Mutations in a nanobody designed against the Botryosphaeriaceae splicing factor PWI

Target, splicing factor PWI (possibly a single domain): MKLLKSTKFPPEFEEKVDTTKVQMDIMKKWIATKIQQILENDDDMVVDFVYNLLDGERYPDPKKLQIALGGFLHEDAPRFVKEFWSLCLSAQSNKDTLGVPRELLEMKKDEMKQDKVRRIHPV

Starting nanobody (VHH): QVKLQESGGGLVQPGGSLRLSCASSVPLSSFDSMGWYRQAPGKQRELVAGITSNGITVYADSVKGRFTISRDDAKNTVFLQMNSLTTEDTAVYYCNAARIRRRSSRYYWGQGTQVTVSS

A model of the two together, with the target as the first chain:
Amino acid sequence: MKLLKSTKFPPEFEEKVDTTKVQMDIMKKWIATKIQQILENDDDMVVDFVYNLLDGERYPDPKKLQIALGGFLHEDAPRFVKEFWSLCLSAQSNKDTLGVPRELLEMKKDEMKQDKVRRIHPV
Amino acid sequence: QVKLQESGGGLVQPGGSLRLSCASSVPLSSFDSMGWYRQAPGKQRELVAGITSNGITVYADSVKGRFTISRDDAKNTVFLQMNSLTTEDTAVYYCNAARIRRRSSRYYWGQGTQVTVSS
Repeated sequence: MKLLKSTKFPPEFEEKVDTTKVQMDIMKKWIATKIQQILENDDDMVVDFVYNLLDGERYPDPKKLQIALGGFLHEDAPRFVKEFWSLCLSAQSNKDTLGVPRELLEMKKDEMKQDKVRRIHPV
Repeated sequence: QVKLQESGGGLVQPGGSLRLSCASSVPLSSFDSMGWYRQAPGKQRELVAGITSNGITVYADSVKGRFTISRDDAKNTVFLQMNSLTTEDTAVYYCNAARIRRRSSRYYWGQGTQVTVSS
């Protein structure tokens, strides 16, 4: 594709992500939240498109993802994919977090606290 | 007024092939993406295949290697070639197109075409 040749990408896009080392369910929640913030709507269509680009890809291509999202997120696509990739690299390099990016640990902890509250105080 | 019209559905035996067409009343370049969704009885509608305005394709895992999405901008038509069909592919198939914008994304749907895979 001509866009791949003419687009400057962050150097971290050269590093591979092995999705078996990343909790992709956590990443998918982050993706949905960020895309809905960028588009200022709760529509899942673009989110589902991204999920399908990632599903079945053990080693996703961040350059292809950025190009694909350019038609949806326009000038926000580079920032989104750079942040996504940085989170994935963080998750796979951090053995203590079991594939959760360090930056998203508070989201995981909050989910665990909410589950405990429901068990103690059922509504 | 954007109109999408599907054609090409029908009854086919397992292992068979079908080609779905979706004709658009407006140029395909006016959309950010087009695609095919399907809904089987009792199931949620799911993305089958999508294609962006800059040519990136996506496929559900269950159809990879068997289905191919393509577009013909001169004919304002998107196609879904479906090969090696199984009974699991039985569903109503919907053409979809999207214009994605802040606060006001617009989605257009065809009426759907039935695909039935049965011996």

The site is mostly helical. Target Leu39, Met45, Val46, Phe49, Leu53, Ile67, Ala68 and Phe72 form a hydrophobic surface, accompanied by the acidic Glu40, Asp43, Asp55 and Asp76. The starting binder places CDR1 against target Gly71 and Phe72, CDR2 across Phe49, Leu53 and Ala68, and CDR3 along the stretch from Ile38 to Val46, with further contacts from its framework.

All structures and binding outcomes here come from computation rather than measurement. Numbering is sequential along each chain and follows no antibody scheme. Each design is made from, and compared with, the parent sequence, meaning the best design up to that point.

1. Taken on its own, T52W appears to strongly disfavor predicted binding. In the parent sequence, CDR2 Thr52 rests against target Phe49 and Phe72, whereas the tryptophan variant cannot be placed reliably on the target. The large indole ring probably lacks room beside these aromatic side chains. Thr52 stays.

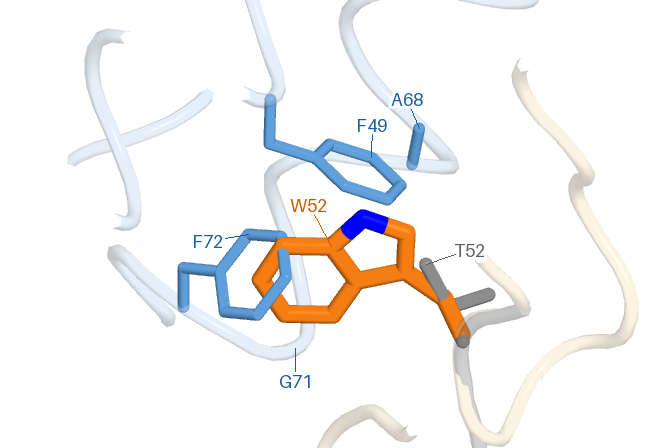
T52W, laid onto the parent pose, with the old side chain gray, the new one orange and target Phe49, Ala68, Gly71 and Phe72 blue. The close-ups each come from a single predicted structure, whose polar contacts are dashed; the text counts only contacts that most of the models share.

2. The outcome of I56T for engagement of the target is a predicted loss. CDR2 Ile56 reaches target Met1, Ile67 and Ala68, of which threonine keeps only Ala68. Elsewhere, binder Asp32 loses target Phe72 and binder Ile100 loses target Val46. A shorter, more polar side chain seems to cover this nonpolar patch less well, and the mutation is dropped.

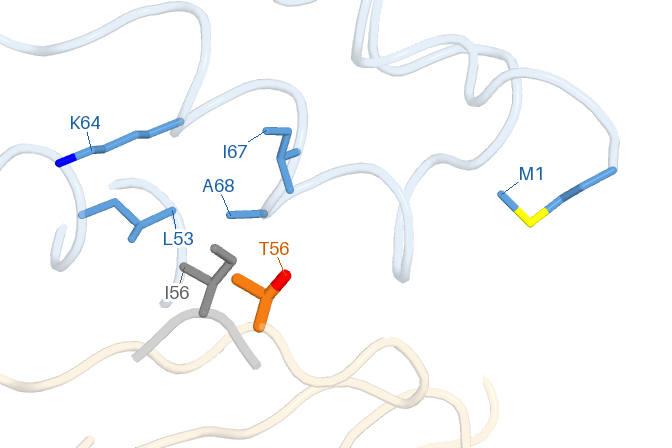
I56T with target Met1, Leu53, Lys64, Ile67 and Ala68.

3. Once D32Q, R103N and Y107G are introduced, the nanobody is predicted to bind far more weakly. In the parent, CDR1 Asp32 touches target Gly71 and Phe72. CDR3 Arg103 forms a salt bridge with target Glu40 and a backbone hydrogen bond with Leu39, while CDR3 Tyr107 hydrogen-bonds to target Asp43 and lies against Met45. The variant yields no dependable complex, and the loss cannot be assigned to any one mutation. None is kept.

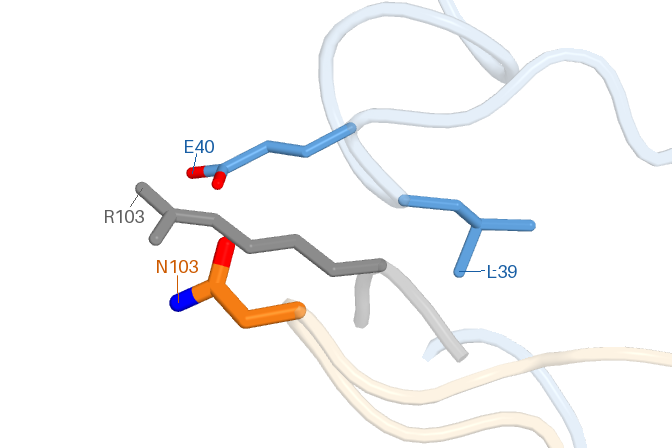
R103N with target Leu39 and Glu40.

4. Comparing the D32S variant with the parent sequence, the variant is predicted to bind tighter. Serine keeps the contacts with target Gly71 and Phe72 and adds a hydrogen bond to the Gly71 backbone. Binder Thr52 and Asn54 gain contact with target Ala68 and Ile67, respectively, and the binder's Ile100 backbone bonds to target His74. A small neutral hydroxyl plausibly suits this spot better than a carboxylate, which is costly to remove from water. D32S is carried forward.

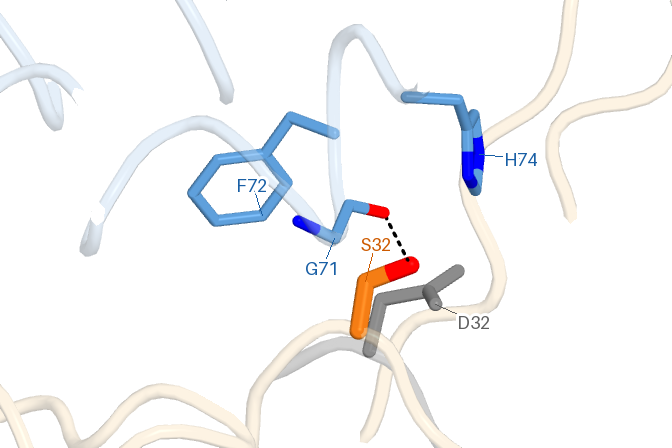
D32S with target Gly71, Phe72 and His74.

5. Taken together, S32E, I56D and S105T appear to strongly disfavor binding in the model, which finds no reliable arrangement for the complex. Glutamate replaces the serine bonded to target Gly71, and aspartate replaces the isoleucine lying against target Lys64, Ile67 and Ala68. CDR3 Ser105 only grazes target Asn41 in the parent. Placing charges against largely nonpolar surfaces is a likely cause, though the effects are not separated. The parent is unchanged.

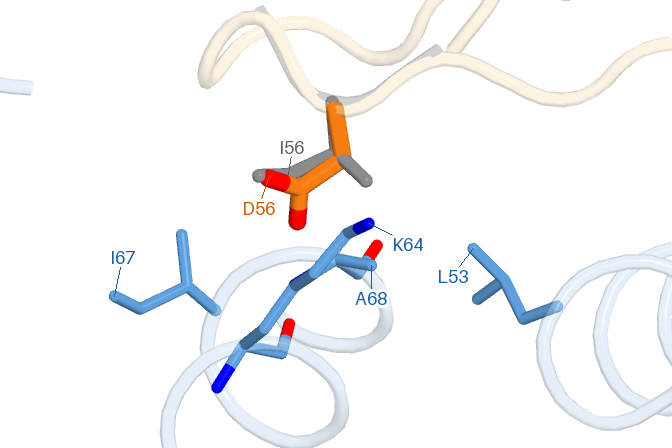
I56D, laid onto the parent pose, with target Leu53, Lys64, Ile67 and Ala68.

6. The outcome of I56S for target engagement is a computed loss. Isoleucine spans target Lys64, Ile67 and Ala68, but serine reaches only Ala68, and binder Thr52 loses its own contact with that alanine. As with threonine, the result suggests that position 56 needs enough hydrocarbon to extend across the helix surface. Ile56 is retained.

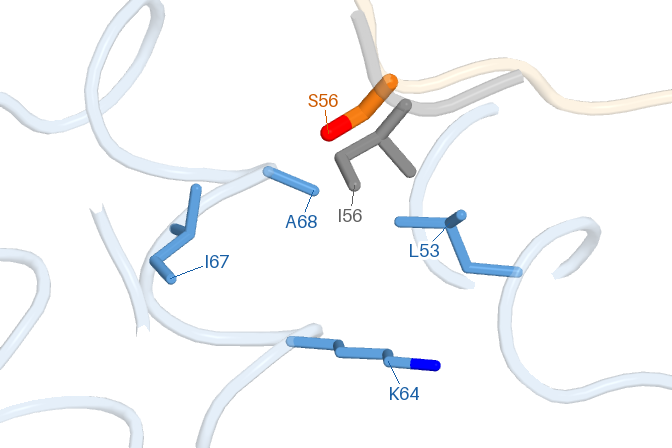
I56S with target Leu53, Lys64, Ile67 and Ala68.

7. Once S105N is introduced, the nanobody is expected to bind more tightly. Where serine only brushes target Asn41, asparagine hydrogen-bonds to both Asn41 and Asp43. Its longer side chain, ending in an amide that can donate and accept hydrogen bonds, apparently bridges the gap to this polar loop. Although binder Thr52 loses contact with target Phe72, the design becomes the parent sequence.

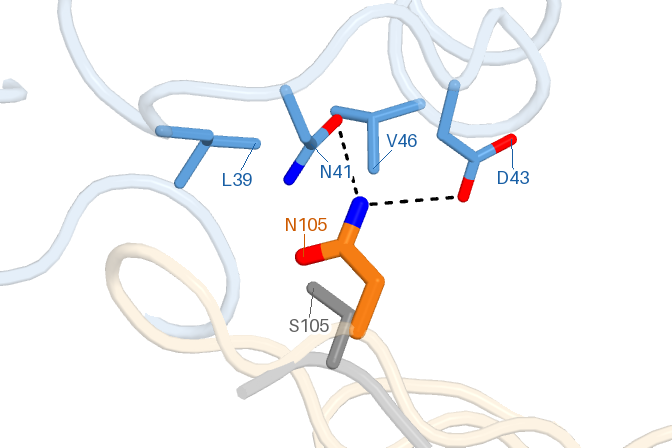
S105N with target Leu39, Asn41, Asp43 and Val46.

8. When the variant carrying S33G, V58S, R103G and Y107H is set against the parent sequence, it is predicted to bind tighter. CDR2 Ser58 keeps valine's contacts with target Phe49, Asn52 and Leu53 and adds a hydrogen bond to the Phe49 backbone. Framework Leu47 gains contact with target Asp48 and Phe49, and its backbone bonds to Asn52. Binder Gly103 gives up the salt bridge to target Glu40 but keeps the backbone bond to Leu39, while binder His107 preserves the bond to target Asp43 and the contact with Met45. In CDR1, Gly33 retains little of serine's contact with target Phe72, and Ser32 loses its hold on target Gly71. Framework Tyr37 also leaves target Met45. The gain belongs to the set, and all four mutations are kept.

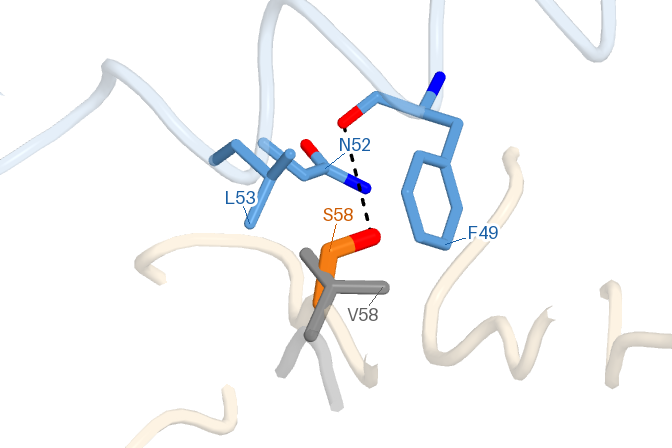
V58S with target Phe49, Asn52 and Leu53.

9. Taken on its own, S32F appears to disfavor predicted binding. Serine lies against target Phe72, whereas phenylalanine meets His74 instead, and binder Ile100 loses target Val46. The ring may be too large for the space that serine occupies, so it gains no aromatic pairing with Phe72. Ser32 stays.

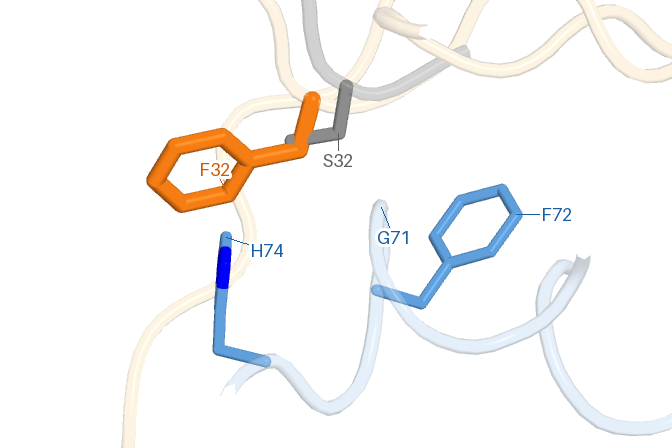
S32F with target Gly71, Phe72 and His74.

10. The outcome of T52A, N54T and S58N, all in CDR2, is a predicted improvement in engagement. Binder Ala52 touches target Ala68, where threonine in this parent touches Phe49 and Phe72. Binder Thr54 maintains the hydrogen bond to the target Ile67 backbone and adds packing against Leu3 and Ile67. Binder Asn58 keeps serine's packing but hydrogen-bonds to target Asn52 in place of the Phe49 backbone. Binder Ile56 gains target Leu53, while framework Leu47 loses its bond to target Asn52. The loop as a whole may fit the helices more closely, and the mutations are carried forward together.

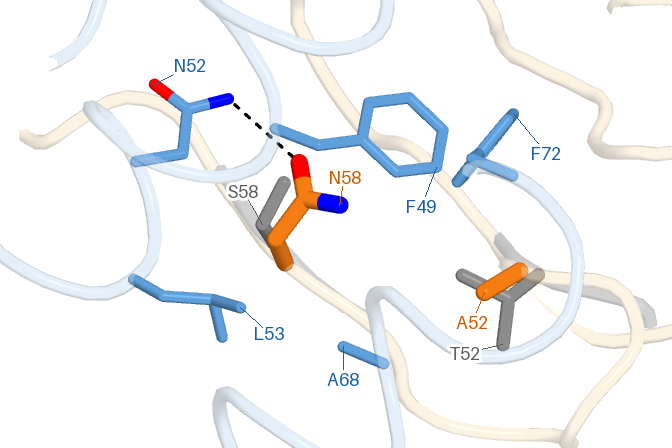
S58N and T52A with target Phe49, Asn52, Leu53, Ala68 and Phe72.

11. Once I100K is introduced, the nanobody becomes a far weaker binder in the model, with no well-defined position on the target. CDR3 Ile100 sits among target Leu39, Asp43, Met45, Val46 and Phe72. Lysine would probably bury a charge in these mostly hydrophobic surroundings, at a cost that Asp43 does not appear to offset. Ile100 is retained.

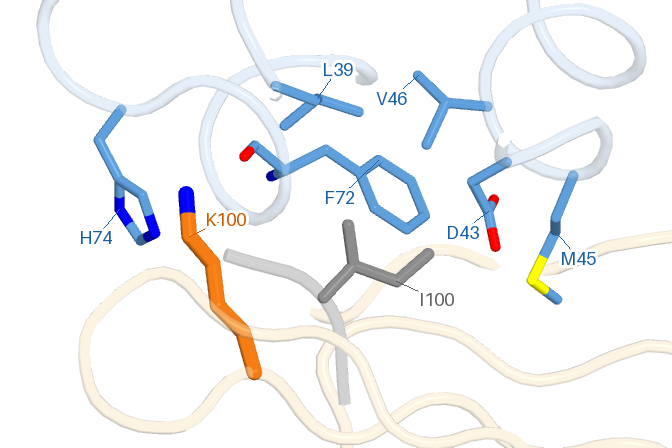
I100K, laid onto the parent pose, with target Leu39, Asp43, Met45, Val46, Phe72 and His74.

12. Comparing the N105R variant with the parent sequence, the variant is predicted to bind much more weakly. Asparagine fits against target Asn41 and Asp43 and hydrogen-bonds to the latter, while arginine gives no trustworthy complex. A positive charge might seem suited to Asp43, but the length and shape of the side chain probably matter more here. Asn105 stays.

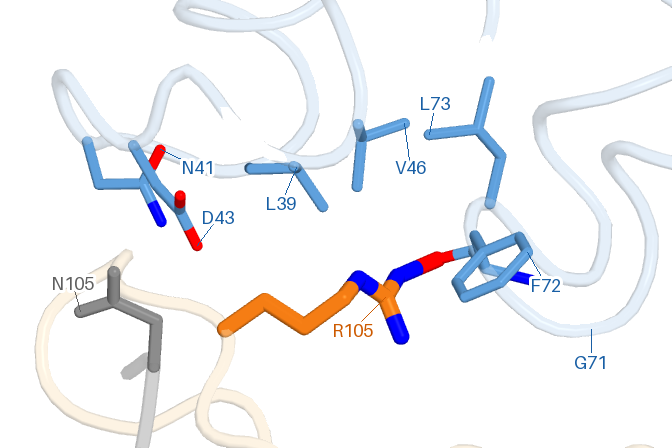
N105R with target Leu39, Asn41, Asp43, Val46, Gly71, Phe72 and Leu73.

13. Taken on its own, G33L appears to strongly disfavor computed binding. Glycine only skims target Met45 and Phe72, whereas leucine presses against Phe49 and Phe72. Binder Tyr37 and Asn96 gain target Met45, and binder Asn105 bonds to target Asn41. However, binder Leu47 loses target Phe49, Ala52 loses target Ala68, and Thr54 loses its bond to the target Ile67 backbone. The added bulk may act as a wedge that displaces neighboring contacts. Gly33 is retained.

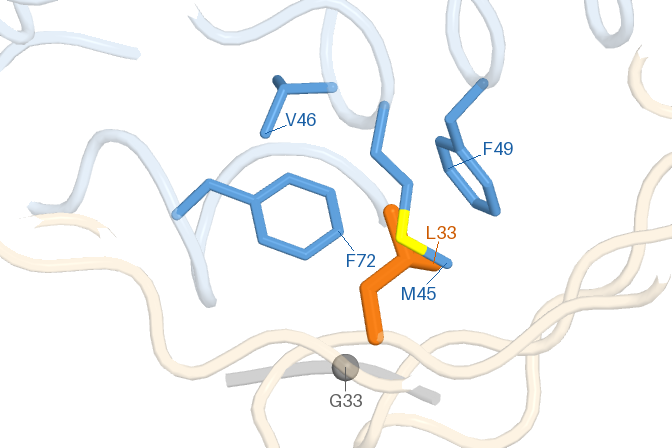
G33L with target Met45, Val46, Phe49 and Phe72.

14. The outcome of A98I, R102P and N105D, all in CDR3, is a large predicted loss of engagement, with no reliable placement of the binder. In the parent, Ala98 scarcely reaches target Met45, while Arg102 forms salt bridges with target Glu40 and Asp76 and bonds to the Ile38 backbone. Proline cannot reproduce those interactions, and aspartate at 105 would put a negative charge beside target Asp43. Poorer charge matching is a reasonable inference, but no mutation is isolated. The parent is unchanged.

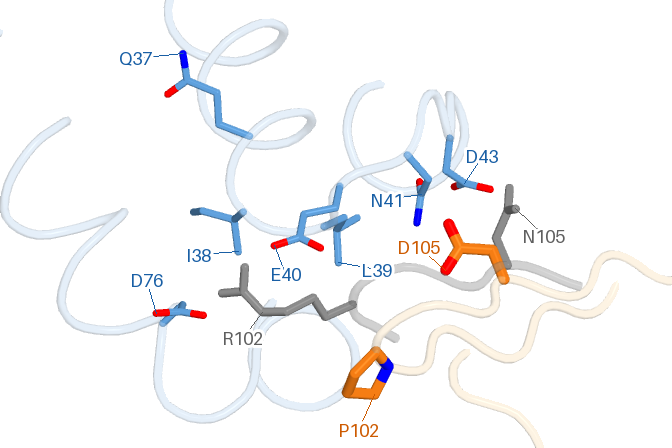
R102P and N105D, laid onto the parent pose, with target Gln37, Ile38, Leu39, Glu40, Asn41, Asp43 and Asp76.

15. Once G33I is introduced, predicted binding becomes far weaker. Unlike glycine, isoleucine makes full contact with target Met45, Phe49 and Phe72. Binder Tyr37 and Ala98 also gain target Met45, and binder Asn105 bonds to target Asn41. Yet binder Leu47 loses target Asp48 and Phe49, and binder Ala52 loses target Ala68. The resemblance to G33L suggests that filling this space disturbs the wider fit, and the mutation is dropped.

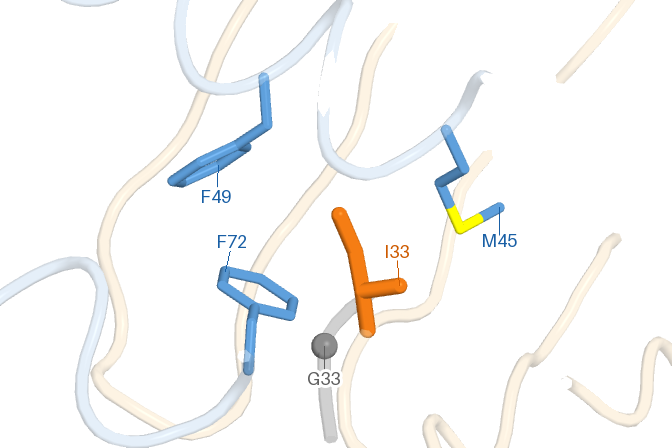
G33I with target Met45, Phe49 and Phe72.

16. When the variant carrying G35F, I56E, R101Q and G103V is set against the parent sequence, it is predicted to bind much more weakly. Binder Ile56 covers target Met1, Leu53, Lys64, Ile67 and Ala68, of which glutamate keeps only Ala68. CDR1 Phe35 meets target Met45, Phe49 and Phe72, where glycine hardly reaches Met45. In CDR3, position 101 stays peripheral, and Val103 keeps the backbone bond to target Leu39 while adding contact with Glu40. Elsewhere, hydrogen bonds form to target Gly71 and His74, binder Ala52 shifts from target Ala68 to Phe72, and framework Leu47 and Asp61 lose target Phe49 and Asp55, respectively. Lost coverage at 56 and crowding at 35 could both contribute. None of the mutations is kept.

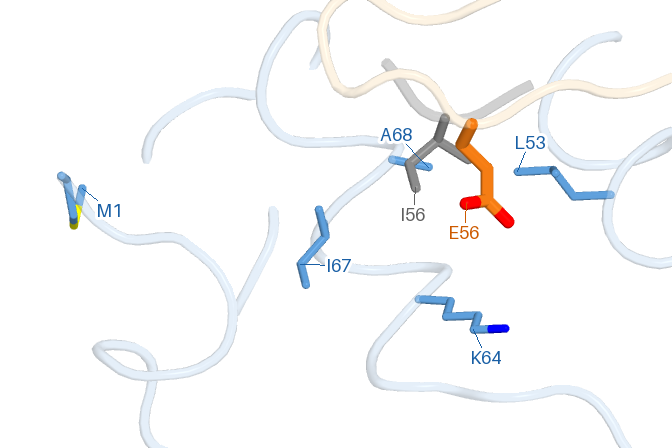
I56E with target Met1, Leu53, Lys64, Ile67 and Ala68.

17. Taken on its own, S32L appears to strongly disfavor predicted binding. Serine rests against target Phe72, while the leucine variant has no dependable bound structure. This fits a preference for a small residue at position 32, although the contacts do not explain why leucine fares worse than the larger phenylalanine. Ser32 is retained.

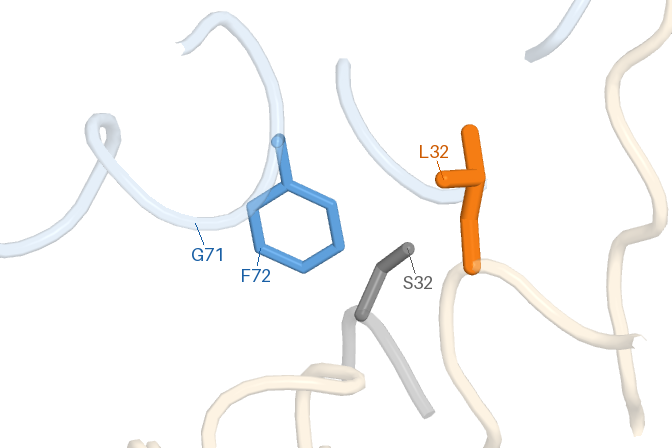
S32L with target Gly71 and Phe72.

The best design overall is design 10, which is predicted to bind far better than the starting nanobody. It carries D32S, S33G, T52A, N54T, V58N, R103G, S105N and Y107H.

Final sequence: QVKLQESGGGLVQPGGSLRLSCASSVPLSSFSGMGWYRQAPGKQRELVAGIASTGITNYADSVKGRFTISRDDAKNTVFLQMNSLTTEDTAVYYCNAARIRRGSNRHYWGQGTQVTVSS

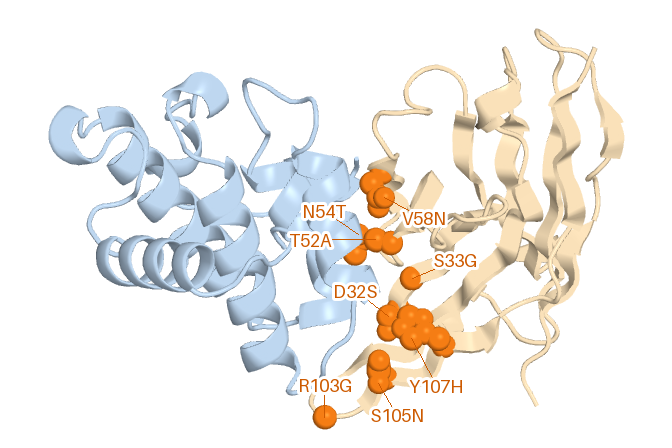
The final complex, with the target pale blue, the binder pale orange and the side chains that differ from the start as orange spheres.

The predictions favor a binder that covers the target's hydrophobic surface with aliphatic side chains at positions 56 and 100, reaching target Leu53, Ile67 and Ala68 from the former and Leu39, Met45, Val46 and Phe72 from the latter. Near target Phe49 and Phe72, they favor small binder residues: Ser32, Gly33 and Ala52. Binder Thr54 and Asn58 supply compact hydrogen-bonding groups, though their support comes only from combined mutations, and framework Leu47 adds packing against target Asp48 and Phe49.

Along the target's acidic loop, the favored design uses a neutral amide at binder position 105 and a hydrogen-bonding ring at 107 to meet target Asp43. Binder Arg102 pairs with target Glu40 and Asp76, although it is never varied alone. Position 103 bonds through its backbone and can do without a side chain.

The predictions argue against bulk at binder positions 32, 33 and 52, short polar or acidic residues at 56, lysine at 100 and arginine at 105. They also disfavor added hydrophobic contact that comes at the expense of the existing CDR2 and framework fit.